Side-chain swaps in an antibody Fv directed at a Methylotenera response regulator

The target was a two-component system response regulator from Methylotenera, possibly a single domain of it: MACKLLIVDDNPEVCNLLKLTLAGDAYELKEVSNGVDALNAIKAWRPNIVLLDIMMPGEMNGFQVCKAVKNDPYLKHTYIALLTGKGQVKDIHQGADVGADTYLIKPFSPMVLKTLLARLTQDINFKLF

The starting Fv, numbered sequentially along each chain, was: VH: EVQLVESGGGLVQPGGSLRLSCAASGFTLSDYTMHWVRQAPGKGLEWVASIDTYLDLIYYADSVKGRFTISADTSKNTAYLQMNSLRAEDTAVYYCARTPSLPKDGGSGGLDYWGQGTLVTVSS VL: DIQMTQSPSSLSASVGDRVTITCRASQSISFFLAWYQQKPGKAPKLLIYSASSLQSGVPSRFSGSRSGTDFTLTISSLQPEDFATYYCQQTNPMRPPWTFGQGTKVEIK

Structure prediction before any mutation:
Amino acid sequence: MACKLLIVDDNPEVCNLLKLTLAGDAYELKEVSNGVDALNAIKAWRPNIVLLDIMMPGEMNGFQVCKAVKNDPYLKHTYIALLTGKGQVKDIHQGADVGADTYLIKPFSPMVLKTLLARLTQDINFKLF
Amino acid sequence: EVQLVESGGGLVQPGGSLRLSCAASGFTLSDYTMHWVRQAPGKGLEWVASIDTYLDLIYYADSVKGRFTISADTSKNTAYLQMNSLRAEDTAVYYCARTPSLPKDGGSGGLDYWGQGTLVTVSS
Amino acid sequence: DIQMTQSPSSLSASVGDRVTITCRASQSISFFLAWYQQKPGKAPKLLIYSASSLQSGVPSRFSGSRSGTDFTLTISSLQPEDFATYYCQQTNPMRPPWTFGQGTKVEIK
């Protein structure tokens, strides 16, 4: 079974970096660039892990997506790692309030990302088998 | 060599104040979340407060909110715990400890280095 | 707040015994759980982080595991230096306060 990972970021350079970093790993990857598309993809595709940018323009930001997912009894088990900016203290506190599972601070290294995902994938794979 | 050295403990009357220091060496304090953890005589460990100067985060246990203030001076590589309105139940050994501020594996680190503690006794 | 319920509160064991200590979180903390060893008059020492990752310098007889919100520390063959008090701590960075279990004292039988 491949772990399904959704990338949600409006910055195409971030999305491309994430895809390149993870291309050699056993993930099934999809990406979206806004909050409404993210929530729709989470409902339809049921990813195991979501890398969720907080600061997205448009109708829904990352906090609103996270809150909607965590308040839905069918989706609340989705692992959500928030992608946040350095020095955004309120972002970390608000992430906890809406139920995010962890965070990464941009810019992040490929090694930090791979380490996080290895731990999350190990936890998810234990449940899948 | 990583070292954390607590100081500033002592005997104080109820309602009094003390300021604890945690001098860090062998690492840059702003690269870590610094924590105060206390242990009353014969009791277990209790988390008290945390500060991360890189992320600008400060947290307190409910038992100390409004009475204790955690701070840090990065130029001295030292964390502090200002304890006001002290009560008998604050009597404990106070340890400082660290966790990386940018978690190496997604925020899953533990308190990997601890000081040896400083005793605070609140007694009339 | 997340409560960490640790059991047993104490146990007696002989050198060579397999020892199992459990810790239950009141809510999901994912894999964010640490185990510590503390000897009298000393600061705690980190044994296990991220539920199952062995800290550098810790003997391989120590291991950690997770099932849902239940976490287990196992000592496969107890040694004389392992008589101590053991604590779990939830370490989820999104879930302050980072509370400890009440501790398990492992004593000589």
């Amino acid at each position: 079974m491949a772990c399904k990972l959704l990338i949600v970021d409006d910055n195409p350079e971030v999305c491309n970096l994430l895809k390149l970093t993870l291309a050699g790993d056993a993930y099934e990857l999809k990406e979206v660039s806004n909050g409404v598309d993210a929530l729709n993809a989470i409902k339809a595709w049921r990813p195991n892990i979501v890398l969720l940018d907080i600061m997205m323009p448009g109708e829904m930001n990352g906090f609103q997506v996270c809150k909607a997912v965590k308040n839905d009894p069918y989706l609340k088990h989705t692992y959500i790692a928030l992608l946040t900016g350095k020095g955004q203290v309120k972002d970390i506190h608000q992430g906890a309030d809406v139920g995010a599972d962890t965070y990464l601070i941009k810019p992040f290294s490929p090694m930090v990302l791979k380490t996080l995902l290895a731990r999350l994938t190990q936890d998810i794979n234990f449940k899948l088998f | 060599e990583v070292q954390l050295v607590e100081s500033g403990g002592g005997l104080v009357q109820p309602g009094g104040s003390l300021r604890l220091s945690c001098a860090a060496s062998g690492f840059t304090l702003s690269d870590y979340t610094m924590h105060w953890v206390r242990q009353a005589p014969g009791k277990g460990l209790e988390w008290v407060a945390s500060i991360d100067t890189y992320l600008d985060l400060i947290y307190y246990a409910d038992s100390v909110k409004g009475r204790f203030t955690i701070s840090a001076d990065t130029s001295k590589n030292t964390a502090y715990l200002q304890m006001n309105s002290l009560r008998a139940e604050d009597t404990a050994v106070y340890y400082c400890a660290r966790t990386p501020s940018l978690p190496k594996d997604g925020g899953s680190g533990g308190l990997d280095y601890w000081g040896q503690g400083t005793l605070v006794t609140v007694s009339s | 707040d997340i409560q960490m319920t640790q059991s047993p509160s104490s146990l007696s064991a002989s050198v060579g015994d397999r020892v199992t200590i459990t810790c239950r979180a009141s809510q999901s903390i994912s894999f964010f759980l640490a185990w510590y060893q503390q000897k009298p008059g000393k600061a705690p020492k980190l044994l296990i982080y991220s539920a199952s990752s062995l800290q550098s310098g810790v003997p391989s007889r120590f291991s950690g595991s997770r099932s849902g919100t239940d976490f287990t520390l196992t000592i496969s063959s107890l040694q004389p230096e392992d008589f101590a008090t053991y604590y779990c701590q939830q370490t989820n960075p999104m879930r302050p306060p980072w509370t400890f279990g009440q501790g398990t004292k492992v004593e000589i039988k």

All structures, and every judgement that binding rose, fell or held, were computed rather than measured.

The first trial made the swaps VH D56W/L57Y in CDR-H2, where D56 lay against the target's V89 and L57 against its V89, I92 and H93. Engineered into the starting design, the pair was predicted to loosen binding greatly. No reliable bound structure emerged; two aromatic rings may have been too bulky for this helical patch.

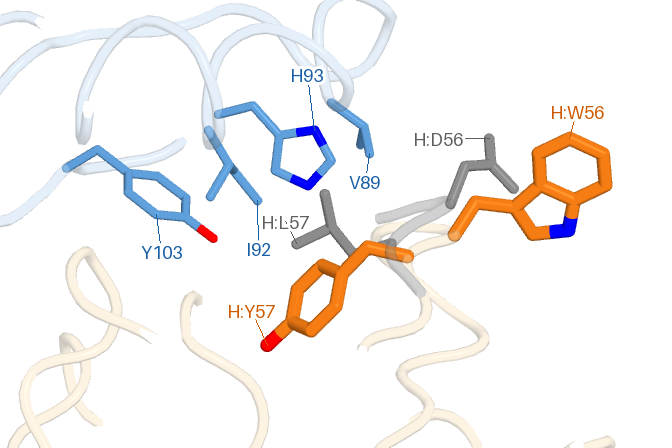
VH D56W/L57Y beside target V89, I92, H93 and Y103, with old side chains in gray, new ones in orange and target residues in blue. Dashes in these pictures mark polar contacts in a single prediction; the text counts only contacts that most of the models share.

The second trial combined VH Y59F/S101T with VL F31P/P93S. VH Y59 rested on the target's H93 and VL F31 on its R119, L120 and D123, while VL P93 grazed its T102 and Y103 and VH S101 had no stable partner. This binder was predicted to engage the target less tightly than the starting design. Its placement was uncertain, but losing the broad ring of VL F31 was a plausible cause.

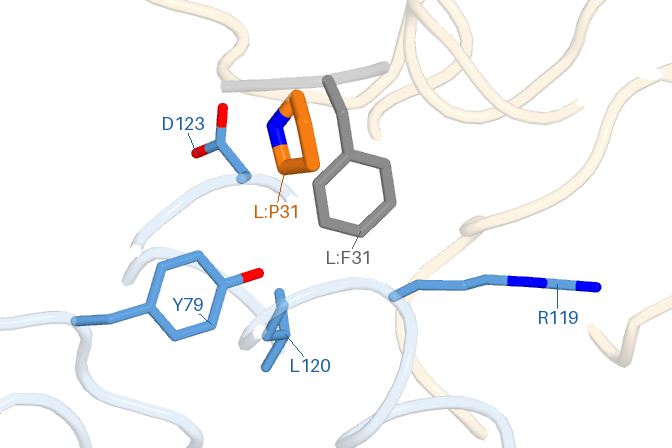
VL F31P with target Y79, R119, L120 and D123.

The third trial joined VH L102Y to VL S30R/N92W/P93F. The old residues only brushed the target: VH L102 at I105, VL S30 at Y79 and D123, VL N92 at D101, and VL P93 at T102 and Y103. With these swaps, the modelled interaction was reinforced, and the variant became the current lead. VH Y102 hydrogen-bonded to the target's T102 and the backbone of its Y103. VL R30 formed a salt bridge with target D101, despite approaching the like-charged K70, and VL W92 lay against D101 and bonded to its backbone. VL F93 found no consistent partner. Longer side chains had probably turned glancing contacts into specific ones, though their shares could not be separated.

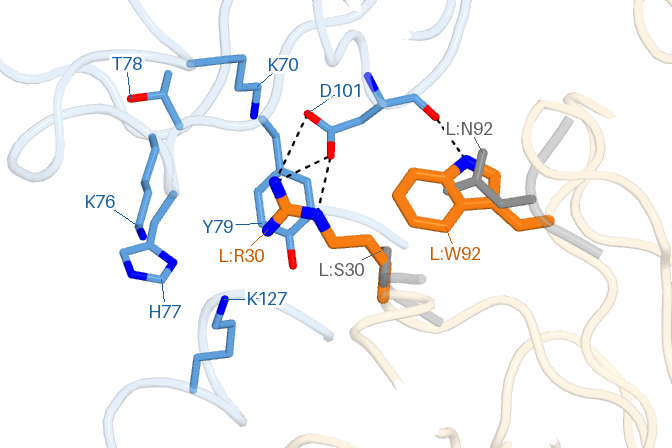
VL S30R/N92W with target K70, H77, Y79 and D101 among the residues drawn.

The fourth trial was VH Y54L/D56Y/L57F/G106A. In the current lead, Y54 met the target's K86 through packing and a backbone hydrogen bond, D56 had no lasting contact, L57 sat on target V89, and G106 skimmed target T102, V112 and L116. Introduced together, the swaps loosened predicted binding greatly. A106 gained packing on target L116, but L54 lost K86, and Y56 and F57 hardly reached the surface around V89. The weakened CDR-H2 contacts seemed the likelier cause.

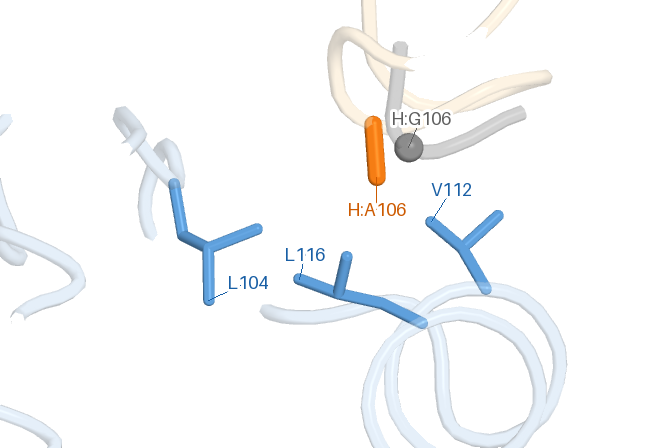
VH G106A with target L104, V112 and L116.

The fifth trial paired VH L55Y/L57H with VL R30I/M94S. Both VH leucines touched the target's V89, and L55 also its I105; VL R30 paired with target D101, and VL M94 covered target I92, T102 and Y103. The binder bearing these swaps was expected to engage far less tightly than the current lead. It could not be placed with confidence, perhaps because a salt bridge and nonpolar packing were surrendered at once.

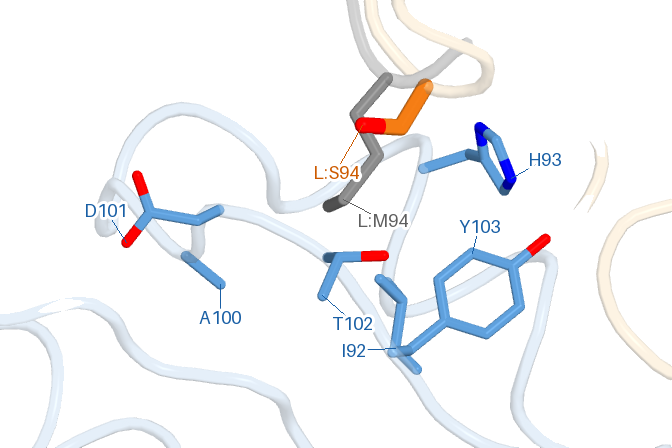
VL M94S, laid onto the earlier design's pose, with target I92, T102 and Y103 among the residues drawn.

The sixth trial tested VH Y102L with VL F32Q. The tyrosine hydrogen-bonded to the target's T102 and Y103, whereas the phenylalanine just reached its D101. Owing to this pair, the computed interaction was undermined. VH L102 still packed against target Y103, but without the hydrogen bonds, and VL Q32 only grazed target Y79. A new salt bridge from VH D105 to target R119 did not compensate, suggesting that the tyrosine's polar contacts mattered.

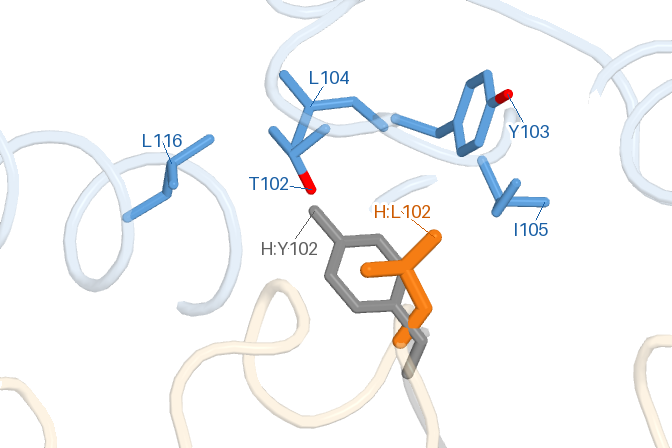
VH Y102L with target T102, Y103, L104, I105 and L116.

The seventh trial made VH G106W and VL R30L, replacing a glycine close to the target's T102, V112 and L116 and the arginine paired with its D101. Built into the current lead, they were predicted to loosen binding severely. No dependable complex resulted. Tryptophan may not have fitted, and leucine could not supply the charge; either might have been responsible.

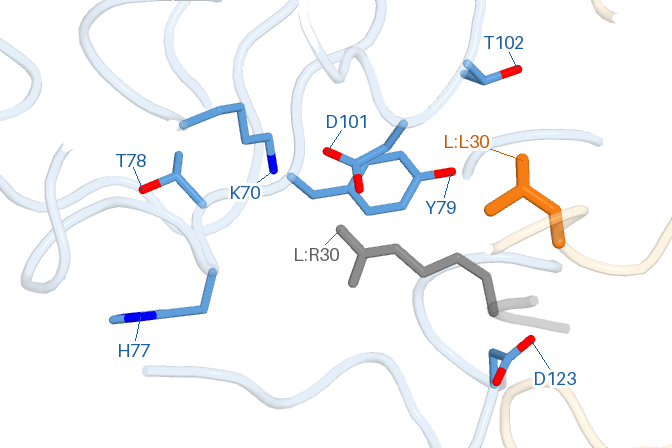
VL R30L with target K70, Y79 and D101 among the residues drawn.

The eighth trial combined VH L55N, at a leucine lying on the target's V89 and I105, with VL F93I, at a ring without a steady partner. This binder was predicted to engage about as tightly as the current lead, which was retained. VH N55 now met target I92 and VL I93 met target Y103, while VH Y54 gained packing on target I105 but lost its bond to K86. The gains and losses apparently balanced.

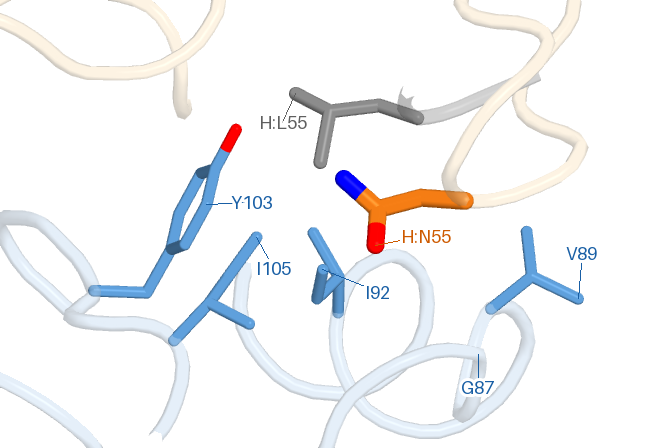
VH L55N with target G87, V89, I92, Y103 and I105.

The ninth trial, VH L55W/L57Q, changed both leucines on the target's V89, the former also touching its I105. As a result, the predicted interaction was badly undermined. The model gave no trustworthy arrangement. Position 55 had tolerated the small asparagine, so the bulk of tryptophan or the loss of L57 was a likelier cause than the loss of L55 itself.

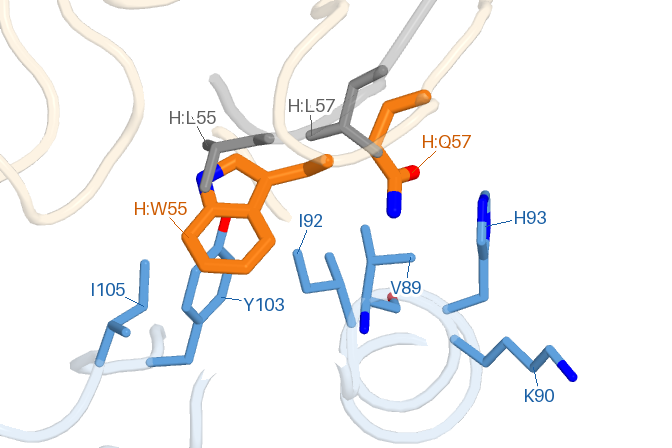
VH L55W/L57Q with target V89, I92, H93 and I105 among the residues drawn.

The tenth trial put VH Y102L with VL R30A, at the residues bonded to the target's T102 and Y103 and to its D101, respectively. Engineered into the current lead, the pair loosened computed binding greatly. No bound position could be trusted. The drop exceeded that of the sixth trial, which shared VH Y102L, hinting that the arginine made its own contribution.

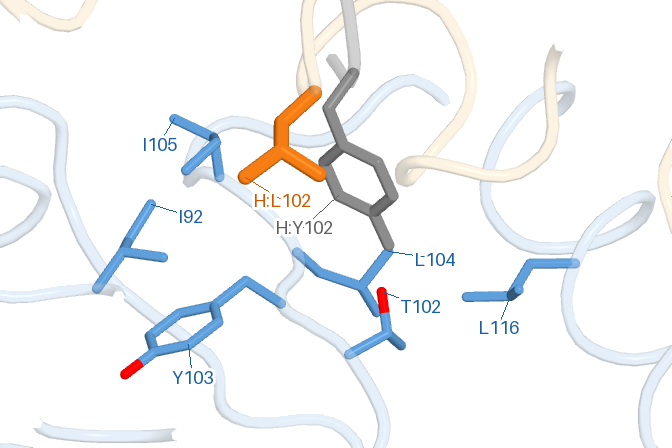
VH Y102L with target I92, T102, Y103, L104, I105 and L116.

The eleventh trial comprised VH L55N/Y102L and VL W92N/R95P. VH L55 touched the target's V89 and I105, VH Y102 bonded to its T102 and Y103, VL W92 held its D101, and VL R95 brushed its A96. The resulting binder was predicted to engage far less tightly than the current lead. Its position was unresolved, plausibly because both aromatic hydrogen-bond partners had gone, although proline might also have distorted CDR-L3.

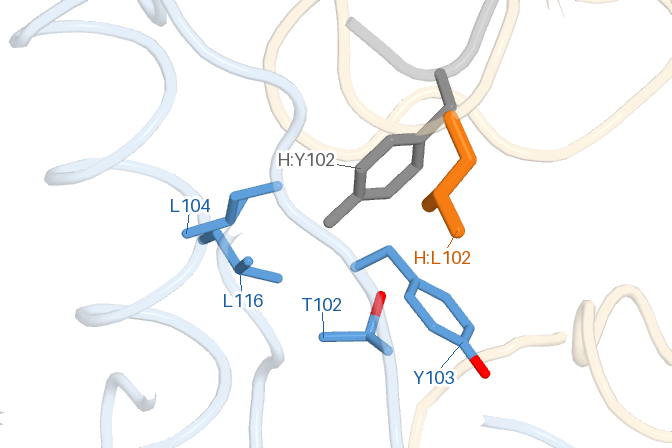
VH Y102L with target T102, Y103, L104 and L116.

The twelfth trial was VL F31W/R95W, where F31 lay across the target's R119, L120 and D123 and R95 lightly met its A96. Due to these swaps, the modelled interaction was severely undermined. Without a credible complex, the contacts offered no explanation, though either tryptophan might have crowded the interface.

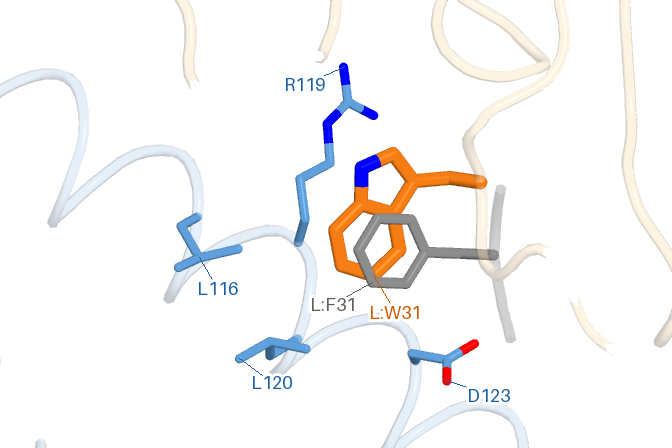
VL F31W with target L116, R119, L120 and D123.

The thirteenth trial made VL R30N/S53L, exchanging the salt-bridge partner of the target's D101 and a serine at the fringe of its R119. Placed in the current lead, the swaps were predicted to loosen binding. The Fv shifted, and VL N30 bonded to the backbone of target D101 while VL W92 lost its own bond there. VL L53 remained peripheral. A neutral hydrogen bond seemed a poor substitute for the charge pair.

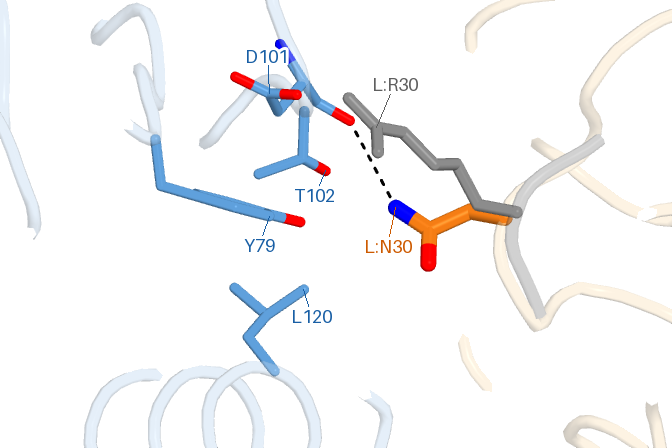
VL R30N, with the old binder laid onto the new pose, beside target Y79, D101, T102 and L120.

The fourteenth trial was VH Y54F/S108L. Y54 packed and hydrogen-bonded at the target's K86, while S108 in CDR-H3 had no regular contact. The binder bearing this pair was predicted to engage more tightly than the current lead, and replaced it. F54 kept the packing on K86 without the bond, and L108 settled against the target's T115, L116 and R119. Covering this helix with a nonpolar side chain probably supplied the gain, though neither swap was tested alone.

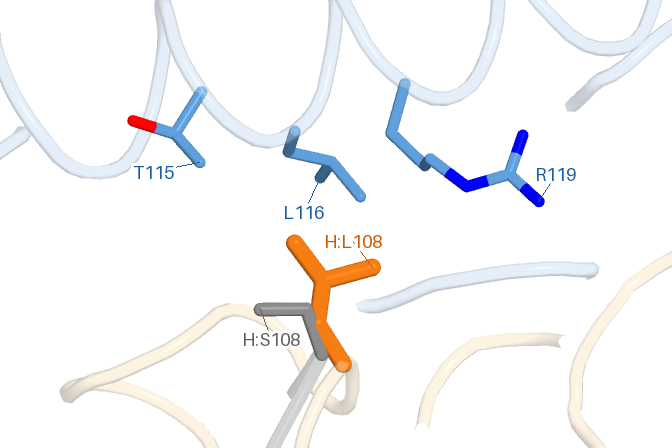
VH S108L with target T115, L116 and R119.

The fifteenth trial was VH L55N/G106P. In the new lead, L55 rested on the target's I92, and G106 skimmed its T102, V112 and L116. Through these swaps, the predicted interaction was reinforced, and both were carried forward. N55 kept I92 and added a hydrogen bond to target Y103, while P106 packed on target V112, T115 and L116. Proline may have filled a shallow space and stiffened the loop. Since L55N had earlier accompanied both an unchanged and a much weaker prediction, any benefit from it probably depended on context.

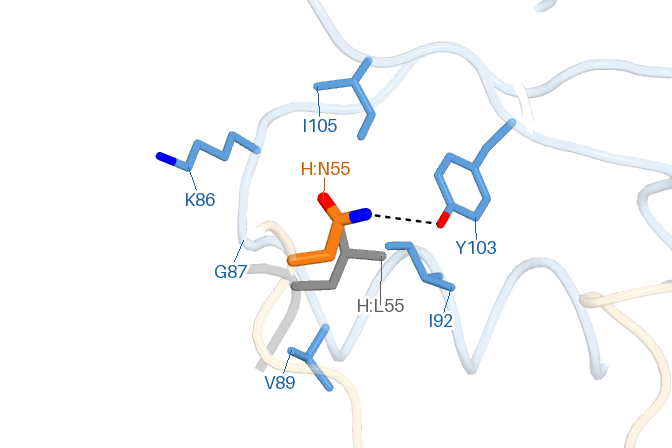
VH L55N with target V89, I92, Y103 and I105 among the residues drawn.

The sixteenth trial joined VH Y102R/P103N to VL R30Q/R95Y. VH Y102 bonded to the backbone of the target's Y103 and packed on its Y103, I105 and V112; VH P103 grazed V112. VL R30 paired with target D101 and bonded to the backbone of H77 and T78, as VL R95 did at target G99 and A100. Engineered into the current lead, the swaps loosened predicted binding greatly. VH R102 kept only target I105, and VL Y95 merely packed on target A96. New hydrogen bonds from VL Q30 to target Y79 and D101, and from VH N103 to target P107, apparently could not replace the lost salt bridge, backbone bonds and aromatic packing.

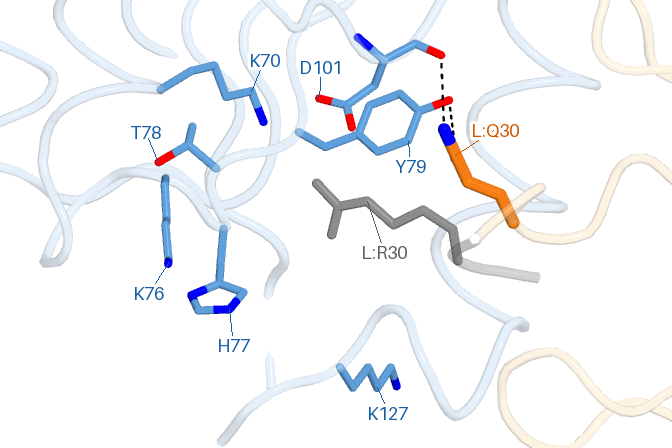
VL R30Q with target H77, T78, Y79 and D101 among the residues drawn.

The best design was that of the fifteenth trial, carrying VH Y54F/L55N/L102Y/G106P/S108L and VL S30R/N92W/P93F. It had a confidently modelled interface and was predicted to bind far more tightly than the start. Its sequence was: VH: EVQLVESGGGLVQPGGSLRLSCAASGFTLSDYTMHWVRQAPGKGLEWVASIDTFNDLIYYADSVKGRFTISADTSKNTAYLQMNSLRAEDTAVYYCARTPSYPKDPGLGGLDYWGQGTLVTVSS VL: DIQMTQSPSSLSASVGDRVTITCRASQSIRFFLAWYQQKPGKAPKLLIYSASSLQSGVPSRFSGSRSGTDFTLTISSLQPEDFATYYCQQTWFMRPPWTFGQGTKVEIK

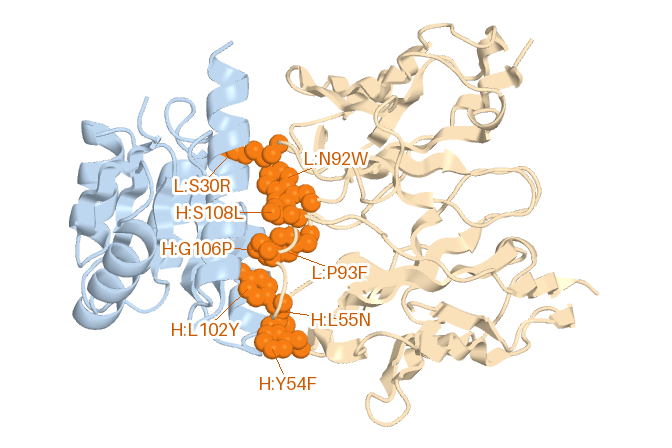
The final complex, with the target in pale blue, the binder in pale orange and side chains differing from the start as orange spheres.

Overall, the predictions favored a binder that held the target's D101 loop and the adjoining strand with long, hydrogen-bonding side chains: arginine at VL 30 for the salt bridge, tryptophan at VL 92, and tyrosine at VH 102 against target Y103. Beside them, VL M94 supplied packing and VL R95 backbone bonds. On the target helix from V112 to D123, they favored nonpolar cover from proline at VH 106, leucine at VH 108 and phenylalanine at VL 31, with VL R66 pairing with D123. Around target K86, V89, I92 and H93, the preferred arrangement was an aromatic ring at VH 54, a compact residue at VH 55, leucine at VH 57 and tyrosine at VH 59.

The predictions disfavored every variant that replaced VL R30, VH Y102, VH L57 or VL F31, and every one that put large rings at VH 55, 56 or 106. Because swaps always came in groups, these preferences remained inferences about individual positions. The computed gains came chiefly where residues that had scarcely reached the target were replaced while the established packing was kept.